Client: My target is a GIY-YIG nuclease family protein from Idiomarina sp. 29L: MSWFVYILKCSDNTYYTGVTKDLKRRVEEHNGDDKKAAKYTKSRRPVCLFWSEPHESRSSACQREAAIKRMRRTEKVELASGV

My starting minibinder is: SEEGELSEEEQDIIVKSYFRQQLLLLYMEGGLSAITEESVRRVYRKIDDFMRKAGYSEAARKRFEEKMEKDPLKYGKEALREAQ

Predicted starting complex, target first:
């Protein structure tokens, strides 16, 4: 049973970071479910899955999420590129 | 913030990253057997649709299309390897 931290690239070229147990379902919700999508992503559709990382617990994933939200754009790009 | 227009290099980085993630999702759902020429082409169409709607350049779309035309299965398997 895994948690995922993920980064979406939004159409206004900003980034969104979240945590979920089901990456495919959550990305689909962001793009197409007005009730379940985050306000931020709903107004910036379409969004795409830019990066993800599995975590053993919700606590670990949330801690990583907070760290990623503080990253600059260039740091997020480096994360996804593996450099 | 440089959140306005994306450079051609940035567009390619994002497309490649999105492609990797889609291949990883396919693999998580059905293992290596889920990665076929057909499923990789479906991923291509999904990403191309995103690129059009998000305003990516025609050149970026063409570069991605050309990779799919050469050997979609090989390209997909390479992307999965890079995602793992």
């Amino acid at each position: 049973m895994s948690w995922f931290v993920y980064i979406l690239k939004c159409s206004d070229n900003t980034y969104y970071t979240g945590v979920t147990k089901d990456l495919k379902r959550r990305v689909e919700e962001h793009n197409g479910d007005d009730k379940k999508a985050a306000k931020y992503t709903k107004s910036r559709r379409p969004v795409c899955l830019f990066w993800s990382e599995p975590h053993e617990s919700r606590s670990s994933a949330c801690q990583r999420e907070a760290a990623i939200k503080r990253m600059r754009r260039t740091e997020k790009v480096e994360l996804a590129s593996g450099v | 913030s440089e959140e306005g227009e994306l450079s051609e290099e940035e567009q390619d980085i994002i497309v490649k990253s999105y492609f990797r993630q889609q291949l990883l999702l396919l693999y998580m759902e059905g293992g290596l057997s889920a990665i076929t020429e057909e499923s990789v082409r479906r991923v291509y169409r999904k990403i191309d649709d995103f690129m059009r709607k998000a305003g990516y350049s025609e050149a970026a779309r063409k570069r991605f299309e050309e990779k799919m035309e050469k050997d979609p299965l090989k390209y997909g398997k390479e992307a999965l390897r890079e995602a793992q």

Consultant: All structures and binding outcomes here are computed, not measured in the lab.

Client: In the binder's first helix, Glu10 forms a salt bridge with target Arg73, and Tyr18 packs on target Cys48. How does mutating glutamate 10 to aspartate and tyrosine 18 to phenylalanine affect the favourability of binding?

Consultant: It is predicted to rise, so this variant becomes the parent, the design to build on and beat. Asp10 loses the bridge and only grazes target Val77, but Phe18 packs on target Lys9, Cys48, Leu49 and Phe50. Dropping the hydroxyl may let the ring settle onto these largely nonpolar strands, though neither mutation is isolated.

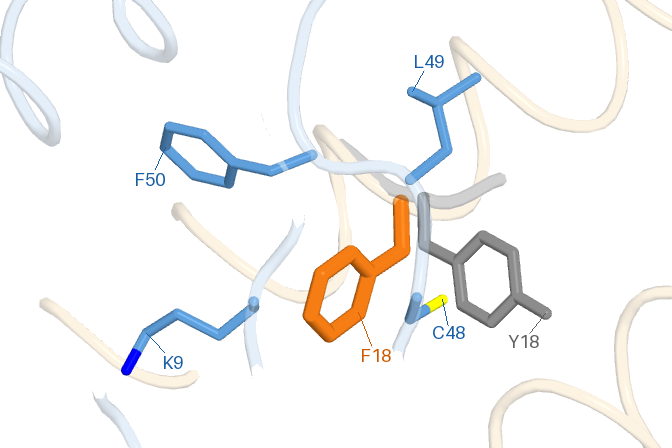
Tyrosine 18 to phenylalanine, old side chain gray and new orange, with target Lys9, Cys48, Leu49 and Phe50 in blue. Each close-up shows one of several predicted models, with close polar atoms joined by dashes; only those that persist from model to model count as bonds in the text.

Client: The binder's Glu2, in its opening loop, lies against target Arg73. Does glutamate 2 to aspartate at least match the parent?

Consultant: No, it is predicted to fall far short, with no reliable binding pose. The charge is unchanged, so reach may be what matters.

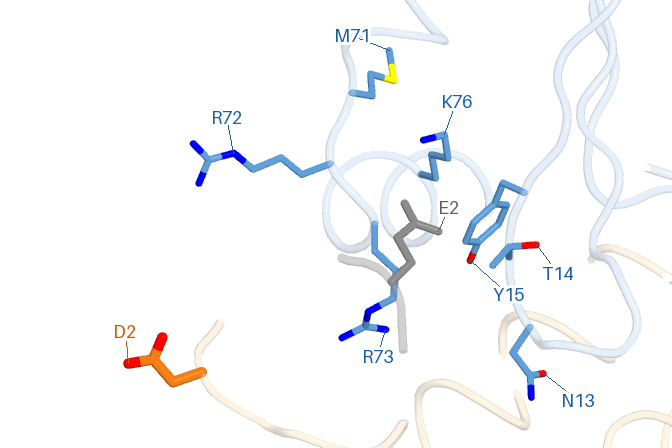
Glutamate 2 to aspartate, overlaid on the parent's pose, near target Thr14, Tyr15 and Arg73.

Client: In the first helix, Ser17 hydrogen-bonds to the backbone of target Phe50, and Met28 packs on target Phe4. Are serine 17 to glutamate and methionine 28 to isoleucine a gain or a loss?

Consultant: A large predicted loss, leaving the pose uncertain. Glutamate may crowd a spot suited to a small hydroxyl, or branched isoleucine may miss target Phe4.

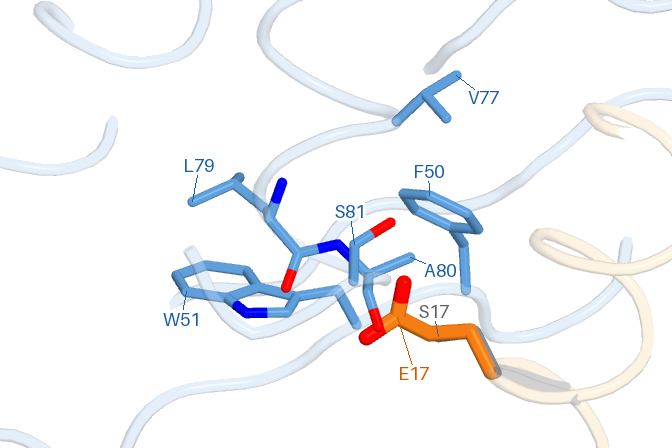
Serine 17 to glutamate, overlaid on the parent's pose, near target Phe50, Trp51 and Ala80.

Client: Asp10 grazes target Val77, while the binder's own Phe50, in its second helix, covers target Lys9, Cys10, Ser11, Pro46, Val47 and Cys48. Where does a variant with aspartate 10 to glutamate and phenylalanine 50 to histidine stand?

Consultant: Behind the parent in predicted binding. Glu10 regains its bridge to target Arg73. His50 hydrogen-bonds to the backbone of target Pro46 but loses target Ser11 and Val47. The smaller, polar ring probably covers this patch less well.

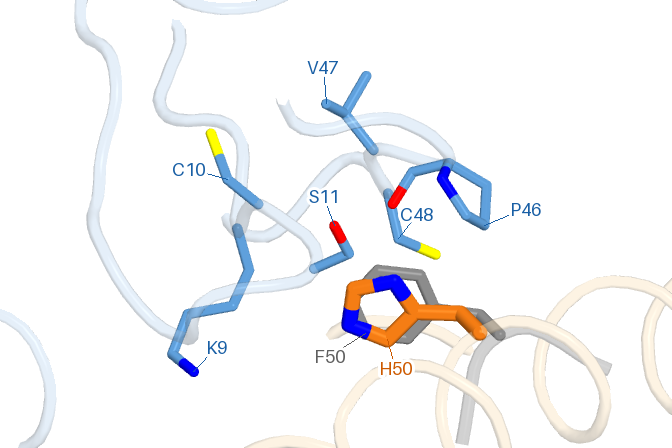
Phenylalanine 50 to histidine, with target Lys9, Cys10, Ser11 and Pro46 to Cys48.

Client: The binder's Gly4, in the loop, has no steady contact. Does glycine 4 to glutamate, with phenylalanine 50 to histidine on that patch, strengthen binding?

Consultant: No, modelled binding weakens sharply, and no convincing pose emerges. Lost ring packing or a less flexible loop could be responsible.

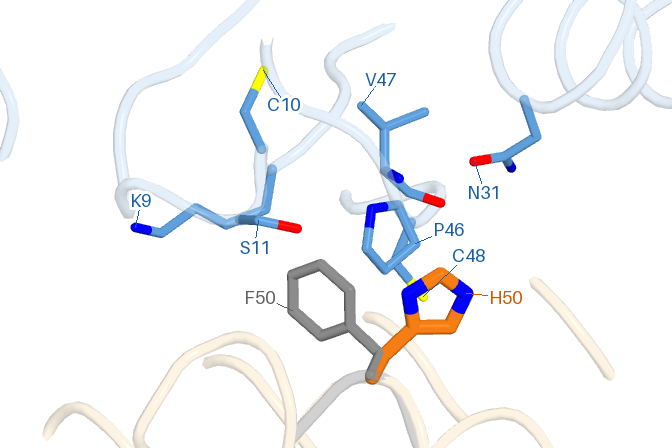
Phenylalanine 50 to histidine, overlaid on the parent's pose, near target Lys9, Pro46 and Cys48.

Client: Lys53, in the second helix, rests on target Pro46. Is lysine 53 to leucine likely to hurt?

Consultant: Yes, badly, in the prediction, and the placement becomes unreliable. Lysine may suit this loop by offering a long carbon chain for packing and a charged tip for water.

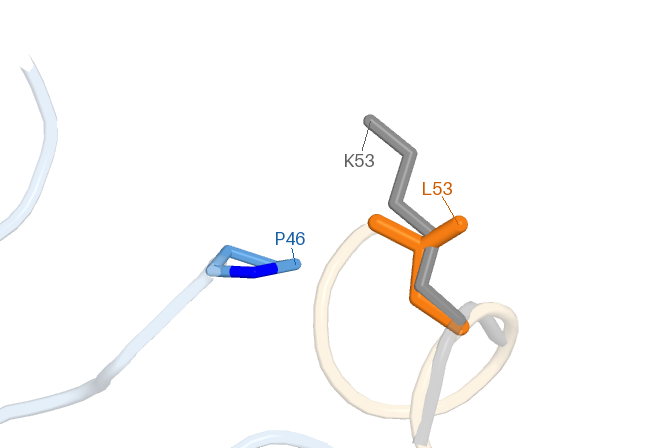
Lysine 53 to leucine, overlaid on the parent's pose, beside target Pro46.

Client: Phe18 lies on the target's strands, and Leu25, further along the helix, touches target Leu23, Lys24 and Leu49. How do phenylalanine 18 to isoleucine and leucine 25 to valine affect binding?

Consultant: Its predicted favourability drops steeply, without a dependable pose. Both replacements are greasy but smaller and branched near the backbone, so either may leave a gap.

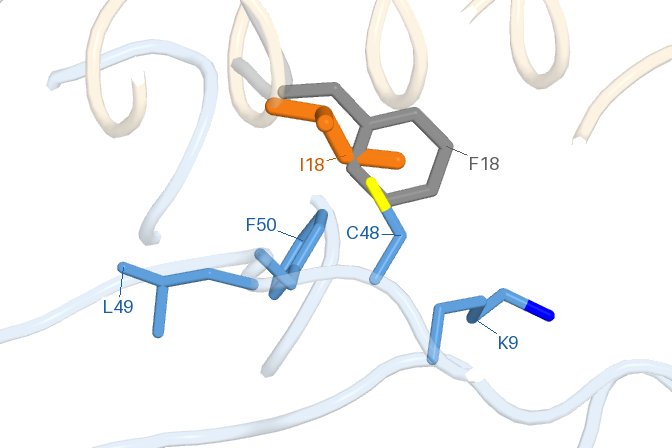
Phenylalanine 18 to isoleucine, overlaid on the parent's pose, with target Lys9 and Cys48 to Phe50.

Client: Near Phe18 and its strand contacts, the binder's Arg20 hydrogen-bonds to the backbone of target Ala80. Do phenylalanine 18 to aspartate and arginine 20 to asparagine clear the parent's bar?

Consultant: No, they are predicted to miss it widely, with no clear docking. Aspartate would put charge on a mostly nonpolar surface, and asparagine may not reach target Ala80.

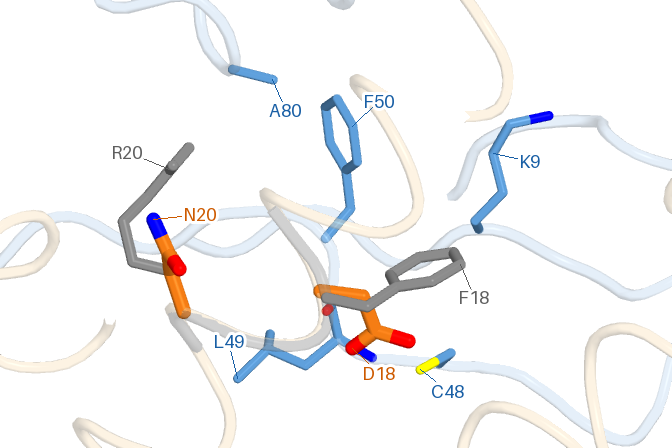
Phenylalanine 18 to aspartate and arginine 20 to asparagine, overlaid on the parent's pose, with target Cys48, Phe50 and Ala80.

Client: Glu29, in the first helix, forms a salt bridge with target Lys24, and the binder's Phe50 covers the patch around target Cys48. Are glutamate 29 to tyrosine and phenylalanine 50 to tyrosine a gain or a loss?

Consultant: A heavy computed loss, with the pose in doubt. One mutation removes a charge partner, and the other adds a hydroxyl that may not fit. Their effects cannot be separated.

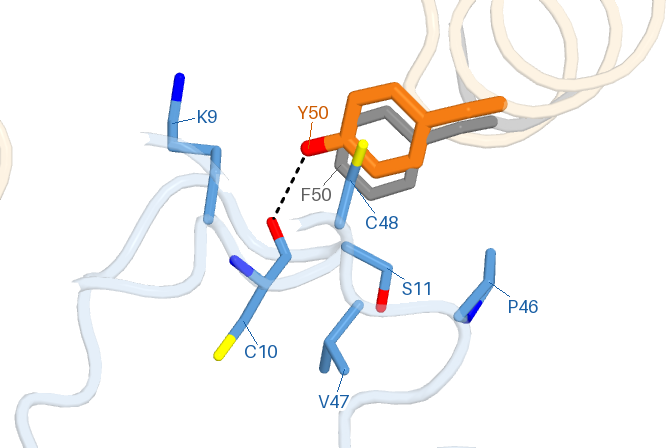
Phenylalanine 50 to tyrosine, with target Lys9, Cys10 and Cys48.

Client: The binder's Phe50 and Lys53 both touch target Pro46. Where do phenylalanine 50 to histidine and lysine 53 to valine leave the design?

Consultant: Far behind the parent in the prediction, with no trustworthy pose. Both side chains shrink, probably loosening the second helix's hold.

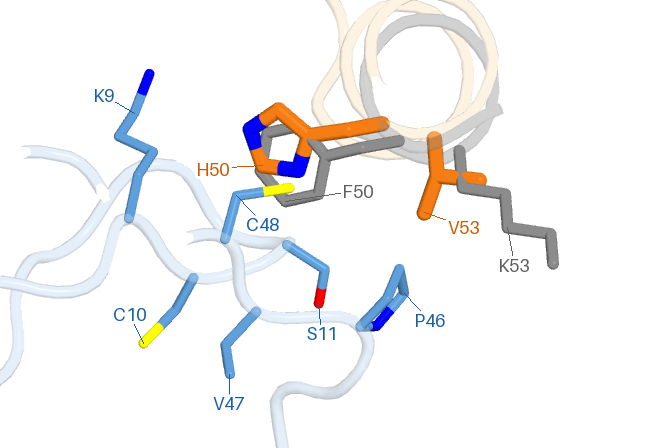
Phenylalanine 50 to histidine and lysine 53 to valine, with target Pro46, Val47 and Cys48.

Client: Glu3, in the loop, only brushes target Arg73. Does glutamate 3 to glutamine, with phenylalanine 50 to leucine at the target Cys48 patch, give stronger binding?

Consultant: No, much weaker binding is predicted, and the pose is unresolved. Leucine may lack the flat face this patch needs, though the lost charge could also matter.

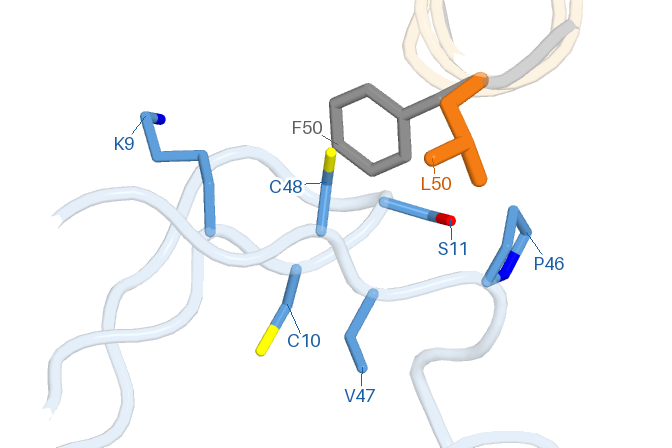
Phenylalanine 50 to leucine, overlaid on the parent's pose, with target Lys9, Pro46 and Cys48.

Client: In the first helix, Ile13 packs on target Val77 and Ile14 on target Phe50. Would isoleucine 13 to alanine and isoleucine 14 to leucine hurt?

Consultant: Yes, severely, by prediction, and no firm pose remains. Alanine removes hydrophobic bulk and leucine reshapes it, so either could spoil the fit.

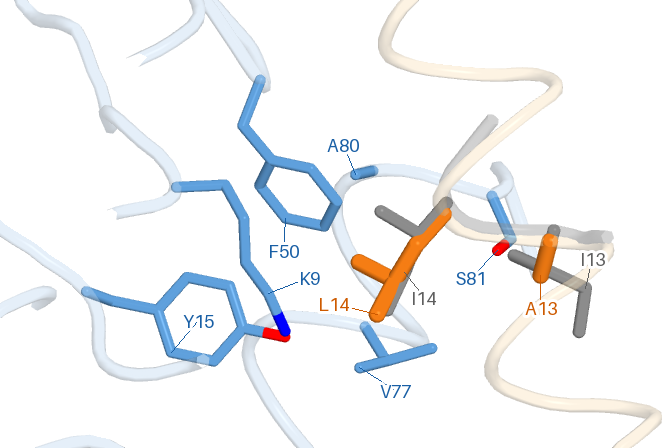
Isoleucine 13 to alanine and isoleucine 14 to leucine, with target Phe50 and Val77.

Client: How does phenylalanine 50 to histidine alone, on the target Cys48 patch, affect binding?

Consultant: Computed favourability falls sharply, without a reliable pose, so this mutation is enough to do the damage. The milder loss alongside Glu10 suggests that its salt bridge partly compensates.

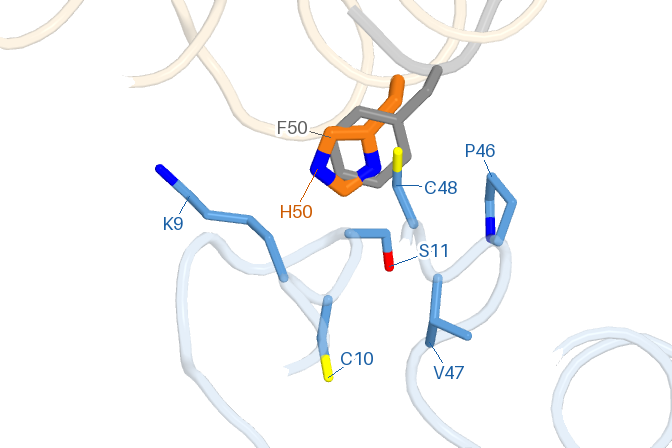
Phenylalanine 50 to histidine, with target Cys10, Ser11 and Cys48.

Client: Glu5, in the loop, has no lasting contact. Does glutamate 5 to proline meet the parent's standard?

Consultant: Yes, predicted binding is about equal, though the mutation is not kept. Proline makes no steady contact either, which probably explains the tolerance.

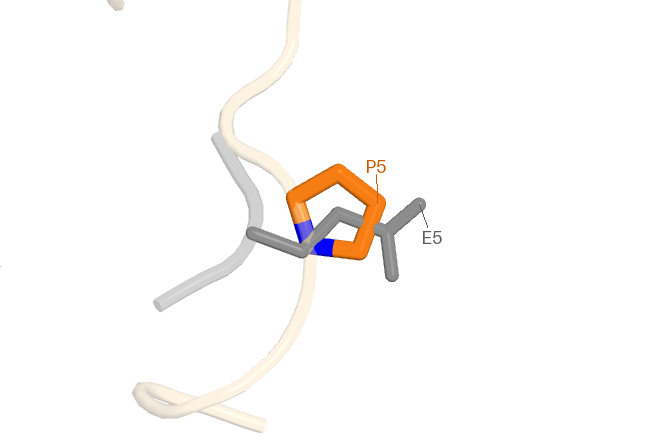
Glutamate 5 to proline, with no target residue close enough to show.

Client: Ile13 touches target Val77, and Ser17 bonds to the backbone of target Phe50. Are isoleucine 13 to serine and serine 17 to valine a gain or a loss?

Consultant: A large predicted loss, with uncertain placement. The pair puts a hydroxyl at a greasy contact and removes one from a hydrogen bond, and either mismatch might suffice.

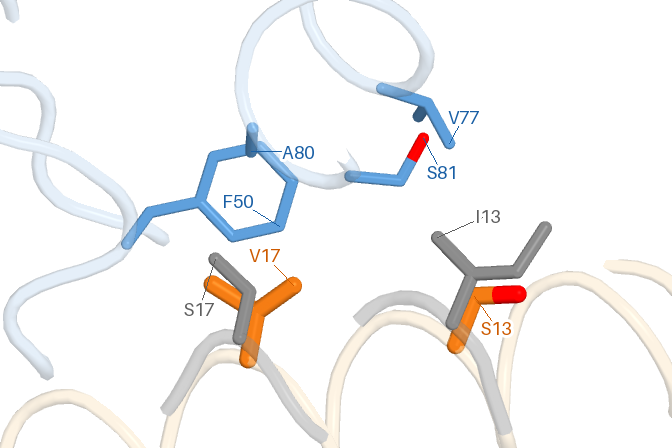
Isoleucine 13 to serine and serine 17 to valine, with target Phe50 and Val77.

Client: Asp49, in the second helix, makes no steady contact. Where does aspartate 49 to histidine stand?

Consultant: Ahead in predicted binding, making it the new parent. His49 only skims target Pro46, which hardly explains the gain. Removing a negative charge beside the binder's Phe50 may help.

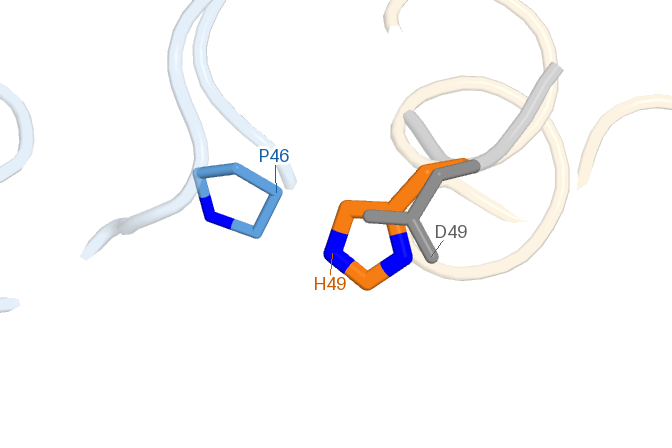
Aspartate 49 to histidine, beside target Pro46.

Client: Gln21, in the first helix, packs on target Leu49, Phe50 and Trp51 and hydrogen-bonds to target Ser52. Ile47, in the second, grazes target Cys48. Do glutamine 21 to methionine and isoleucine 47 to phenylalanine strengthen binding?

Consultant: No, modelled binding is far weaker, with no convincing pose. Methionine lacks the amide for that bond, and the added ring may crowd the interface.

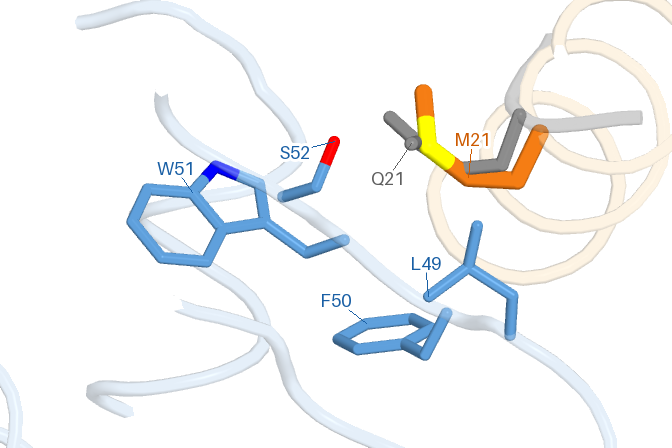
Glutamine 21 to methionine, with target Leu49 to Ser52.

Client: With His49 in place, would phenylalanine 50 to histidine, at the target Cys48 patch, hurt?

Consultant: Yes, the predicted harm is again large and the pose unreliable. The patch still seems to prefer a nonpolar ring.

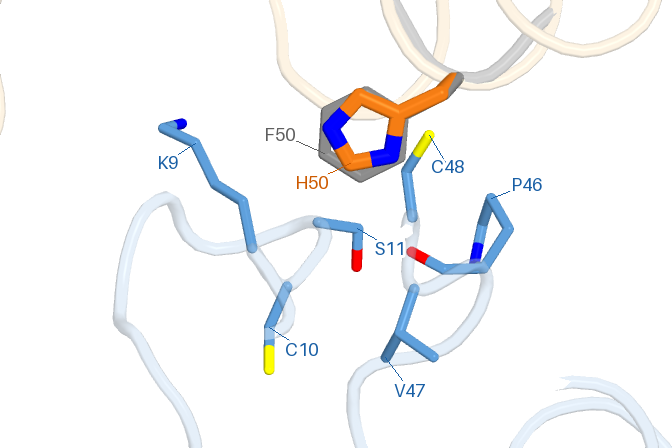
Phenylalanine 50 to histidine, with target Lys9, Pro46 and Cys48.

Client: Leu25 packs on target Leu23, Lys24 and Leu49. How does leucine 25 to phenylalanine affect binding?

Consultant: Predicted favourability goes down sharply. Phe25 touches the same residues, while the binder's Gln21 stops packing on target Phe50. That only partly explains the drop, but the larger ring may nudge the helix out of place.

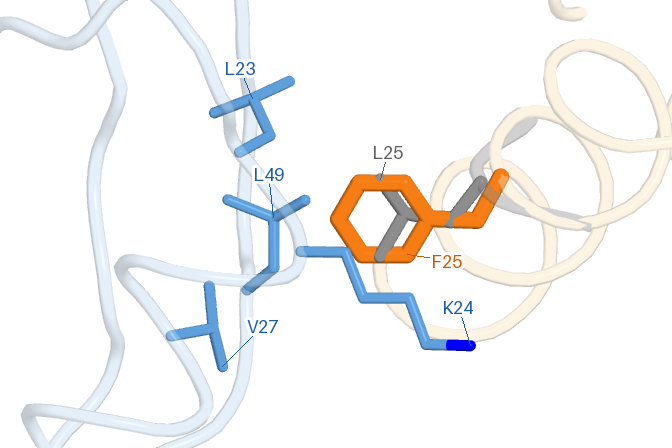
Leucine 25 to phenylalanine, with target Leu23, Lys24, Val27 and Leu49.

Client: Which design is best overall?

Consultant: The one carrying Asp10, Phe18 and His49, predicted to bind far better than the start, with a confidently modelled interface: SEEGELSEEDQDIIVKSFFRQQLLLLYMEGGLSAITEESVRRVYRKIDHFMRKAGYSEAARKRFEEKMEKDPLKYGKEALREAQ

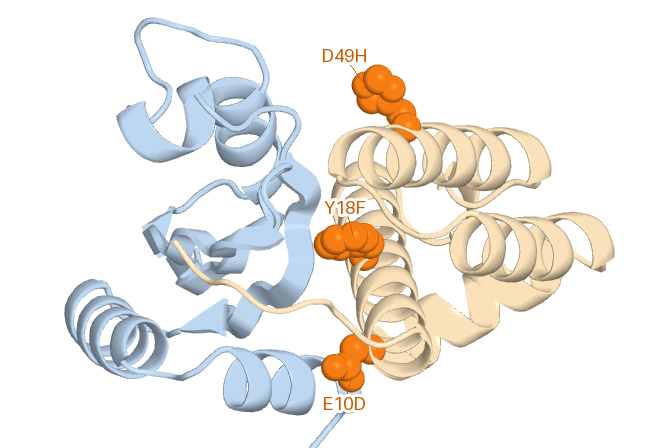
The final complex, target pale blue and binder pale orange, with side chains changed from the start as orange spheres.

Client: What does this target want from a binder?

Consultant: The predictions favor phenylalanines at binder positions 18 and 50, covering the strands around target Lys9 and Cys48. Medium-sized hydrophobic residues flank them: Ile13, Ile14, Leu25 and Met28. The binder's Ser17, Arg20 and Gln21 supply hydrogen bonds, Glu2 and Glu29 pair with target Arg73 and Lys24, and Lys53 and His49 sit by target Pro46. Many of these change only in pairs, so their individual importance is uncertain.

The clearest things to avoid are histidine at binder position 50, a shorter acid at 2, leucine at 53 and a bulky ring at 25. Keeping charge or greasiness alone seems insufficient, because the predictions also favor the right length and shape.